Q: The target is cyclin-dependent kinases regulatory subunit 1 from Oryza, and the binder is a nanobody.

Target sequence: MGQIQYSEKYFDDTYEYRHVVLPPEVAKLLPKNRLLSENEWRAIGVQQSRGWVHYAIHRPEPHIMLFRRPLNFQQQQEAAAAAAAQMLPK

Starting nanobody: EVQLVESGGGQVETGGSLRLSCQASGSWSSILVMAWFRQRPGKEREFVATILVSGDYTTYGSSVKGRFTISRDNAKSTVYLQMNSLKPEDTAVYYCYALYPSSESWGQGTQVTVSS

Predicted starting complex, target first:
């Protein structure tokens, strides 16, 4: 029984990406031919920060889930937190 | 088609224990995983624990690992969540969840309140 394996991130001009390798017993039960919502992939045991989107199905190896999120997602979250703190009354 | 009915919620003191149950009516053998999620006041719904319906795979959210245990009884079409060492931050509505090949199902939720 293996554990879920998380790749290092890779990037293009728009997104950061990660793939996740499911152990056989989880992969066998993965819903086929559809993308999973955040609740769904968390329910099968994938644990990663918010904002990741299961964006494509890897047909040659369907036990590998493909994830991406906007390249500046973490920066956007940090900027929103900073802006909210500055708007709080003293 | 499938109905998930939670039970076992209630009020308990810090450090106490509760056991939640969720019975699925209908297509148990079609379910891929059973899981628990919770929604704390003012927060987004968050993952708590998951269990495969066929096999011995379980996973826990980091905030509950070591304190909560998910289990199942396939003969009764039921999943359980044993919650030990409860803290005020565990106060939430707990939702039973079932994942199917093409859909998902949610229970109505059961309130767990942990008082100081």
């Amino acid at each position: 029984m293996g554990q879920i394996q998380y790749s290092e991130k890779y990037f293009d001009d728009t997104y950061e990406y990660r793939h996740v390798v499911l152990p056989p017993e989880v992969a066998k039960l993965l819903p086929k031919n559809r993308l999973l919502s955040e609740n769904e992939w968390r329910a099968i045991g994938v644990q990663q920060s918010r904002g990741w989107v299961h964006y494509a199905i890897h047909r040659p190896e369907p036990h590998i889930m493909l994830f991406r999120r906007p390249l500046n997602f973490q920066q956007q979250q940090e900027a929103a937190a900073a802006a909210a703190a500055q708007m709080l009354p003293k | 088609e499938v109905q998930l009915v939670e039970s076992g919620g209630g009020q308990v003191e810090t450090g106490g224990s509760l056991r939640l149950s969720c019975q699925a009516s209908g297509s148990w053998s079609s379910i891929l995983v059973m899981a628990w999620f919770r929604q704390r006041p003012g927060k987004e719904r968050e993952f708590v624990a998951t269990i495969l319906v066929s096999g011995d795979y379980t996973t826990y959210g980091s905030s509950v690992k070591g304190r909560f245990t998910i289990s199942r009884d396939n003969a009764k079409s039921t999943v359980y969540l044993q919650m030990n060492s409860l803290k005020p931050e565990d106060t939430a509505v707990y939702y039973c969840y079932a994942l199917y090949p093409s859909s998902e199902s949610w229970g109505q939720g059961t309130q767990v309140t942990v008082s100081s």

How does the starting design sit?

A: All structures and binding effects here come from computation, not measurement. Numbering runs sequentially along each chain, without an antibody scheme.

The nanobody's Val33, Phe37, Phe47, Thr50, Tyr97, Leu99 and Trp106 gather along a target helix spanning Asn39 to Ile44. Its Leu32, Leu52 and Tyr57 cover the region of a second target helix, which carries Glu25, Val26 and Leu29. Further out, binder Glu44 forms a salt bridge with target Arg50, and the backbones of binder Tyr60 and Pro101 hydrogen-bond to target Gln47 and Arg34, respectively.

Q: What happens when the binder changes aspartate 56 to isoleucine and tyrosine 97 to serine?

A: The predicted effect is negative, so the starting design remains the incumbent. Asp56 only grazes target Met1, while Tyr97 in CDR3 rests against target Ala43. The mutant has no reliable pose. Removing the ring may leave a gap, but the two changes cannot be separated.

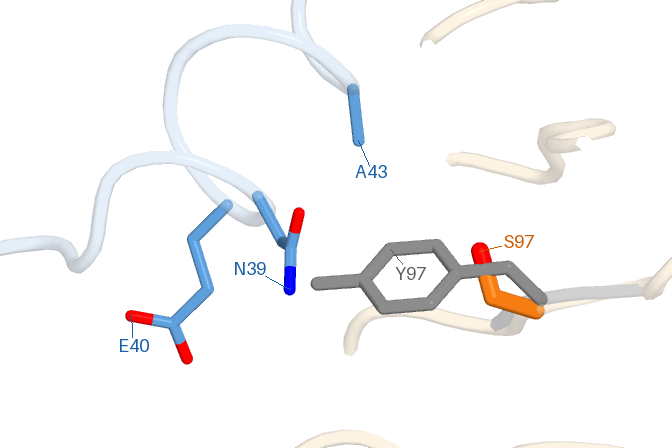
Tyrosine 97 to serine, overlaid on the earlier pose near target Asn39, Glu40 and Ala43, with the old side chain gray, the new one orange and target residues blue. Dashes in these pictures mark polar contacts in a single prediction; some don't hold up in repeat predictions, and the text doesn't count them.

Q: What about leucine 32 to isoleucine with threonine 59 to tyrosine?

A: The predicted effect is strongly positive, and this mutant becomes the incumbent. In CDR1, Leu32 touches target Leu29 and Pro31, whereas Ile32 touches Leu29 and Leu30. In CDR2, Tyr59 lies against target Gly45 and Gln47, as threonine does. A broad ring may cover the exposed backbone at glycine better, though the gain belongs to the pair.

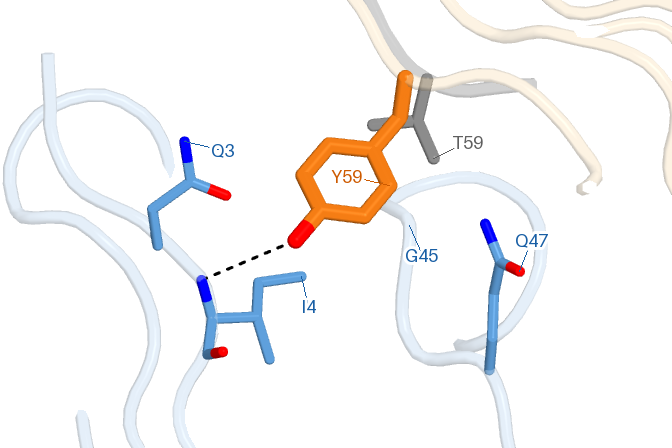
Threonine 59 to tyrosine, with target Gln3, Ile4, Gly45 and Gln47.

Q: And proline 101 to alanine?

A: Its predicted effect is negative, and proline stays. The backbone hydrogen bond to target Arg34 survives, but elsewhere binder Val33 loses target Ile44 and binder Leu52 loses target Glu25. Proline restricts backbone motion, so it may help hold CDR3 in a shape that seats the other loops.

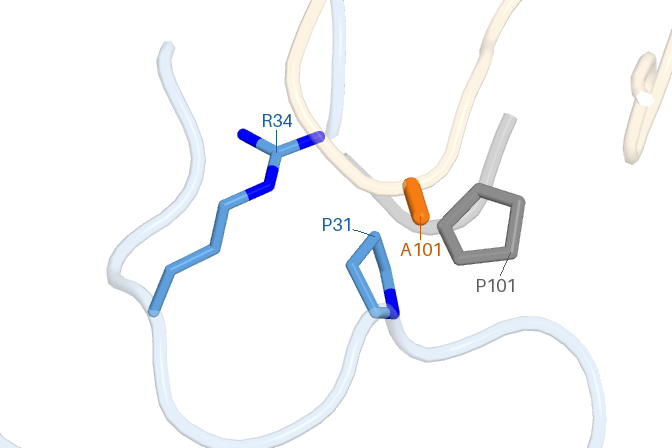
Proline 101 to alanine, with target Pro31 and Arg34.

Q: How does tyrosine 59 to tryptophan fare alongside tyrosine 97 to serine?

A: The pair has a large negative predicted effect. In the incumbent, Tyr59 meets target Gly45 and Gln47 and Tyr97 meets Ala43, but the mutant cannot be placed with confidence. Tryptophan might be too bulky, or the loss of the ring at 97 might account for everything.

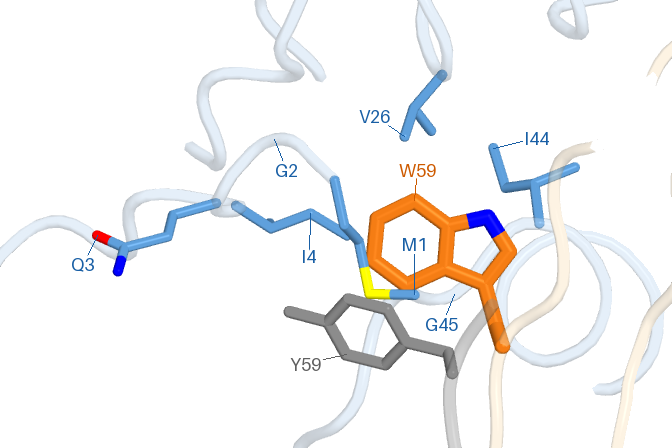
Tyrosine 59 to tryptophan, with target Met1 to Ile4, Val26, Ile44 and Gly45.

Q: What does tyrosine 97 to glutamate do alone?

A: The predicted effect is strongly negative. Tyrosine's contact with target Ala43 gives way to an uncertain pose. Glutamate is a poor partner for alanine's methyl group, and its charge could be repelled by target Glu40 nearby.

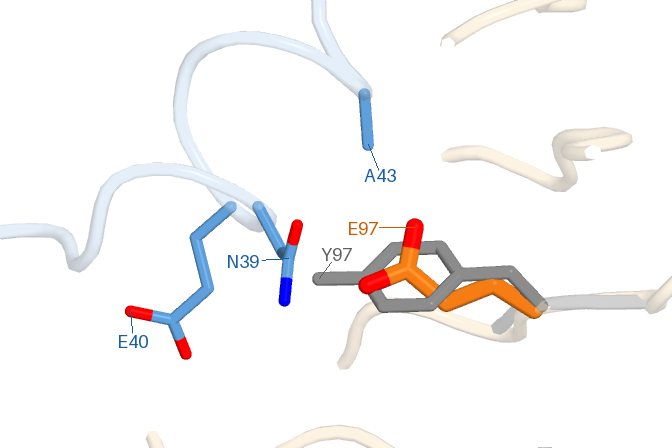
Tyrosine 97 to glutamate, overlaid on the earlier pose near target Asn39, Glu40 and Ala43.

Q: What about valine 33 to alanine?

A: The predicted effect is positive, so Ala33 joins Ile32 and Tyr59 in the incumbent. Valine presses on target Ala43 and Ile44, while alanine only brushes Ala43. Binder Leu52 exchanges target Glu25 for Val26 and Ile44, and binder Val53 reaches target Leu29, although binder Phe37 and Phe47 lose Ala43. The smaller side chain seems to let CDR2 settle onto the target's hydrophobic patch.

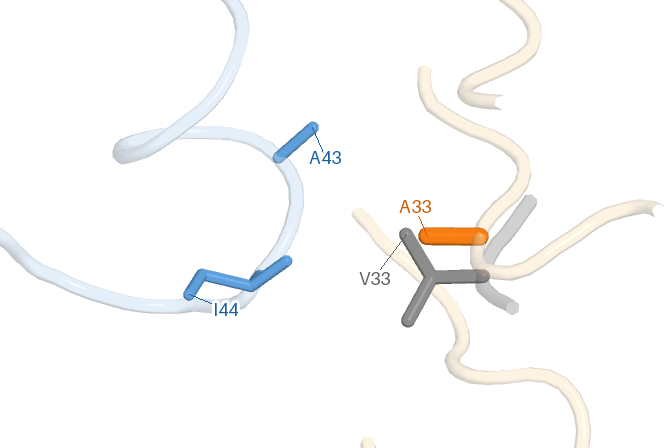
Valine 33 to alanine, with target Ala43 and Ile44.

Q: And tyrosine 97 to histidine?

A: This has a strongly negative predicted effect. Tyr97 now lies against both Asn39 and Ala43 of the target, and with histidine no dependable pose emerges. A smaller, more polar ring apparently cannot fill the same role.

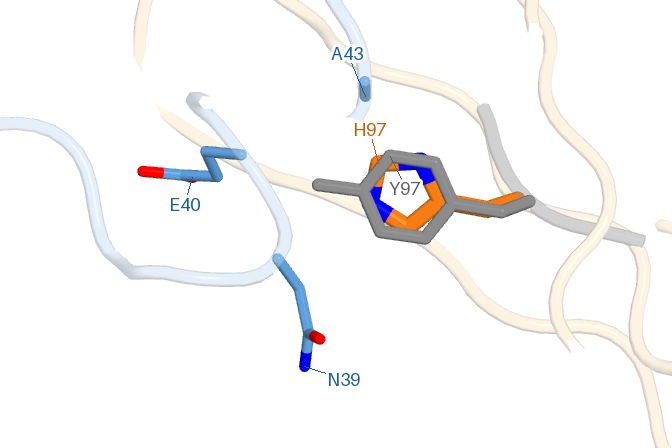
Tyrosine 97 to histidine, with target Asn39, Glu40 and Ala43.

Q: Suppose the changes are tyrosine 57 to phenylalanine and tyrosine 97 to phenylalanine?

A: Together their predicted effect is strongly negative. Tyr57 in CDR2 touches target Gly2, Glu25 and Val26 and hydrogen-bonds to Glu25, while Tyr97 covers Asn39 and Ala43. The mutant keeps both rings, yet its placement is unresolved. At least one hydroxyl probably matters, perhaps through the bond to Glu25, but this pair cannot show which.

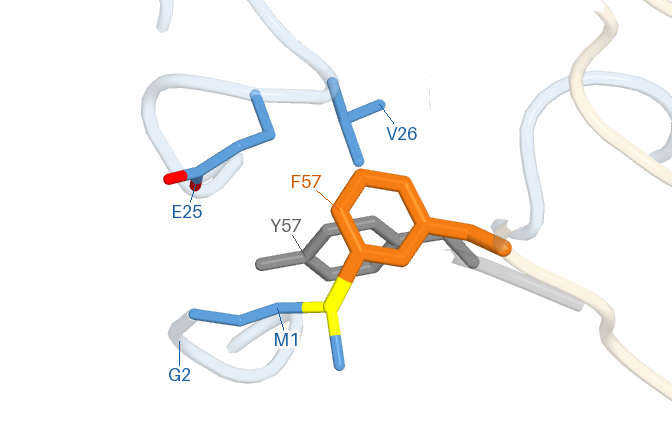
Tyrosine 57 to phenylalanine, with target Met1, Gly2, Glu25 and Val26.

Q: What comes of tyrosine 100 to leucine with serine 102 to aspartate?

A: The predicted effect is positive, and both CDR3 changes are carried forward. Tyr100 has a backbone hydrogen bond to target Arg34, whereas Leu100 hardly touches it. Position 102 only skims Arg34 before and after, and binder Glu44 loses its packing against target Arg50. These contacts do not explain the gain. Aspartate may attract the arginine from a distance, but neither change is tested alone.

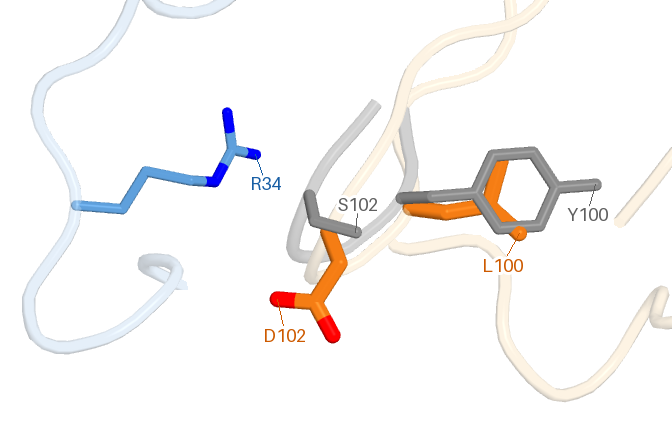
Tyrosine 100 to leucine and serine 102 to aspartate, with target Arg34.

Q: What about isoleucine 32 to leucine with tyrosine 59 to threonine?

A: Restoring these starting residues has a negative predicted effect. In the incumbent, Ile32 meets target Leu29 and Pro31, and Tyr59 meets Ile4 and Gly45. Leu32 keeps only Leu29, and Thr59 touches Gln47 instead. Binder Tyr57 picks up target Ile4 but loses Glu25. Isoleucine and tyrosine seem to cover the nonpolar surface better, though their shares remain unknown.

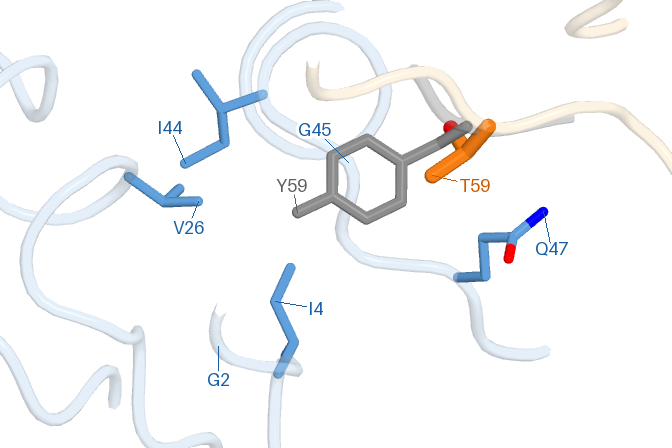
Tyrosine 59 to threonine, with target Gly2, Ile4, Val26, Ile44, Gly45 and Gln47.

Q: And isoleucine 32 to phenylalanine?

A: The predicted effect is negative, by a wide margin. Phe32 still touches target Leu29 but loses Pro31. Both side chains are hydrophobic, so shape is the likely issue, with a flat, bulky ring fitting less well than a compact, branched chain.

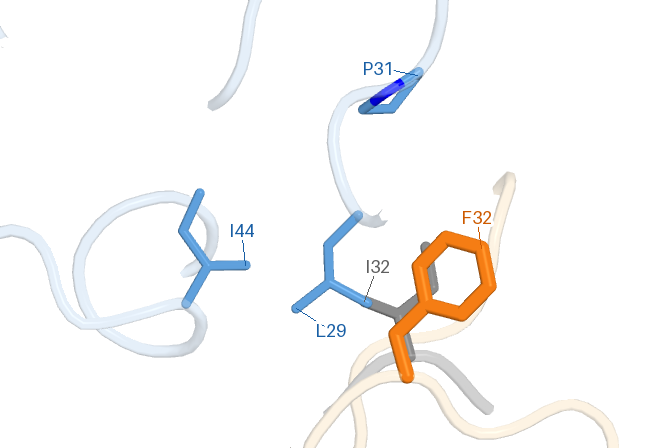
Isoleucine 32 to phenylalanine, with target Leu29, Pro31 and Ile44.

Q: How do tyrosine 57 to serine and leucine 99 to valine fare?

A: They have a large negative predicted effect. Tyr57 rests on target Glu25 and Val26, and Leu99 on target Glu40. With both shortened, the binder has no trustworthy position. Lost reach toward either helix could be responsible.

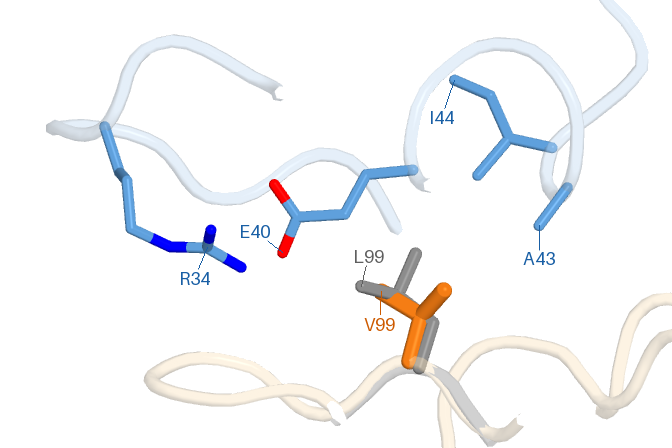
Leucine 99 to valine, with target Arg34, Glu40, Ala43 and Ile44.

Q: What about tyrosine 97 to asparagine with glutamate 104 to aspartate?

A: The predicted effect is strongly negative. In the incumbent, Tyr97 covers target Asn39 and Ala43, and Glu104 sits near the like charge of target Glu40. How the mutant docks is unclear. Aspartate keeps that charge and asparagine removes the ring. The other results at 97 make asparagine the likelier cause, without proving it.

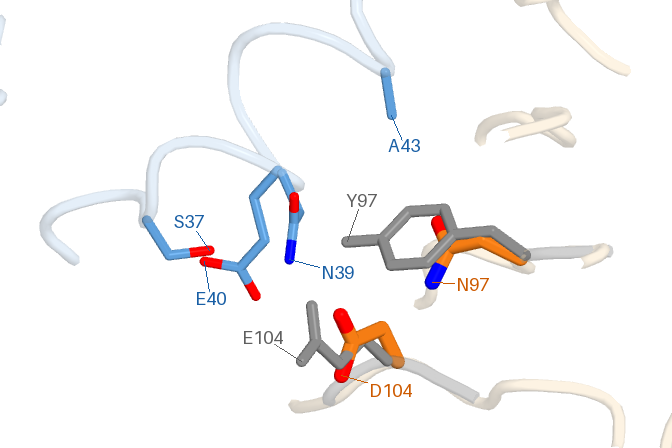
Tyrosine 97 to asparagine and glutamate 104 to aspartate, overlaid on the earlier pose near target Ser37, Asn39, Glu40 and Ala43.

Q: And tyrosine 97 to arginine?

A: Here too the predicted effect is strongly negative. No convincing pose replaces the one in which tyrosine meets target Asn39 and Ala43. Arginine could in principle pair with target Glu40, but since both charges do poorly here, tyrosine's shape probably counts for more than electrostatics.

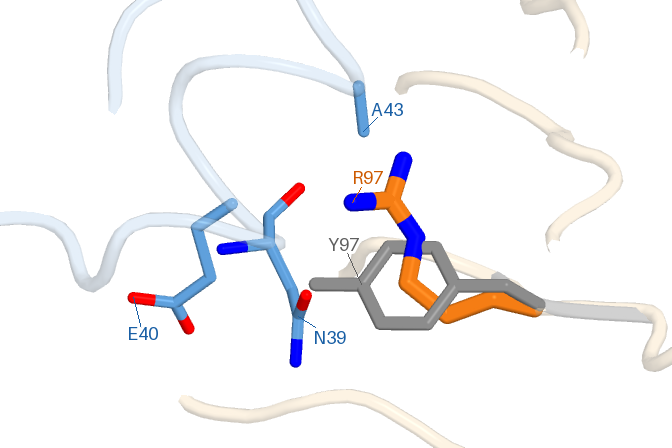
Tyrosine 97 to arginine, overlaid on the earlier pose near target Asn39, Glu40 and Ala43.

Q: What does threonine 50 to methionine do?

A: It has a large negative predicted effect. Thr50 in CDR2 nestles against target Ala43 and hydrogen-bonds to its backbone, while the mutant's pose is left in doubt. Methionine lacks the hydroxyl for that bond, and its length may also crowd the helix.

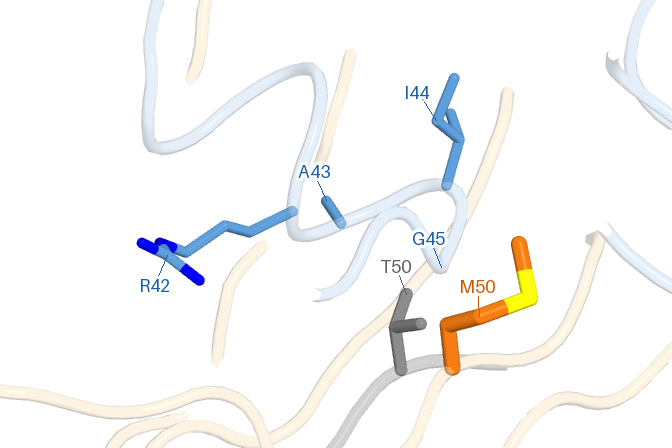
Threonine 50 to methionine, with target Arg42, Ala43, Ile44 and Gly45.

Q: And valine 53 to aspartate?

A: The predicted effect is negative, so valine stays. Both residues touch target Leu29 from CDR2, which suggests the difference is chemical. A carboxylate against leucine gives up some water without gaining a polar partner.

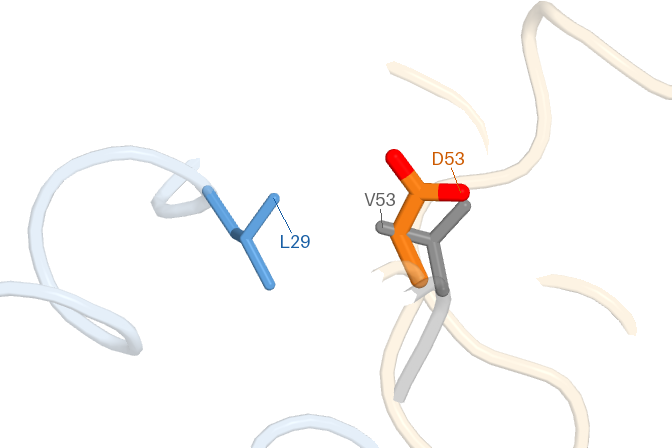
Valine 53 to aspartate, with target Leu29.

Q: Which design is best overall?

A: The incumbent with Ile32, Ala33, Tyr59, Leu100 and Asp102. Its predicted binding is far better than the start's, and its interface is modelled with confidence.

Final sequence: EVQLVESGGGQVETGGSLRLSCQASGSWSSIIAMAWFRQRPGKEREFVATILVSGDYTYYGSSVKGRFTISRDNAKSTVYLQMNSLKPEDTAVYYCYALLPDSESWGQGTQVTVSS

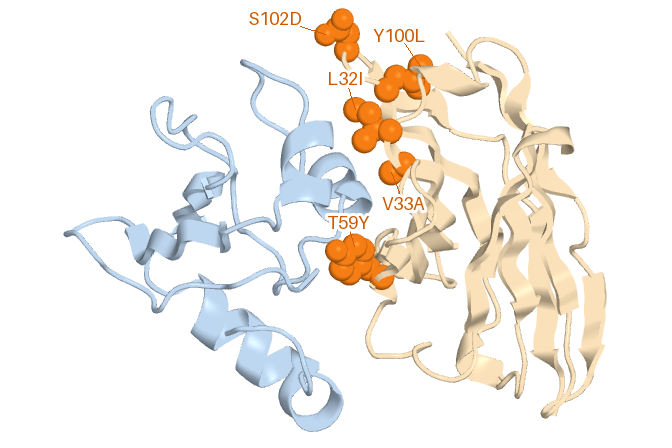
The final complex, with the target pale blue, the binder pale orange and side chains that differ from the start as orange spheres.

Q: What does this target want from a binder?

A: The predictions favor a close fit around target Ala43, with tyrosine at binder position 97, a small hydrogen-bonding threonine at 50, and alanine at 33, which seems to leave room for neighbors. The target's patch of Val26, Leu29 and Ile44 suits aliphatic side chains, here binder Ile32, Leu52 and Val53.

Binder Tyr57 beside target Glu25 and Tyr59 over target Ile4 and Gly45 extend the interface, though the evidence for them comes from paired changes. Near target Arg34, the predictions favor keeping Pro101, with Leu100 and Asp102 as a pair.

They argue against replacing Tyr97, especially with glutamate, histidine or arginine, against bulky phenylalanine at 32 or methionine at 50, and against an acidic side chain facing target Leu29.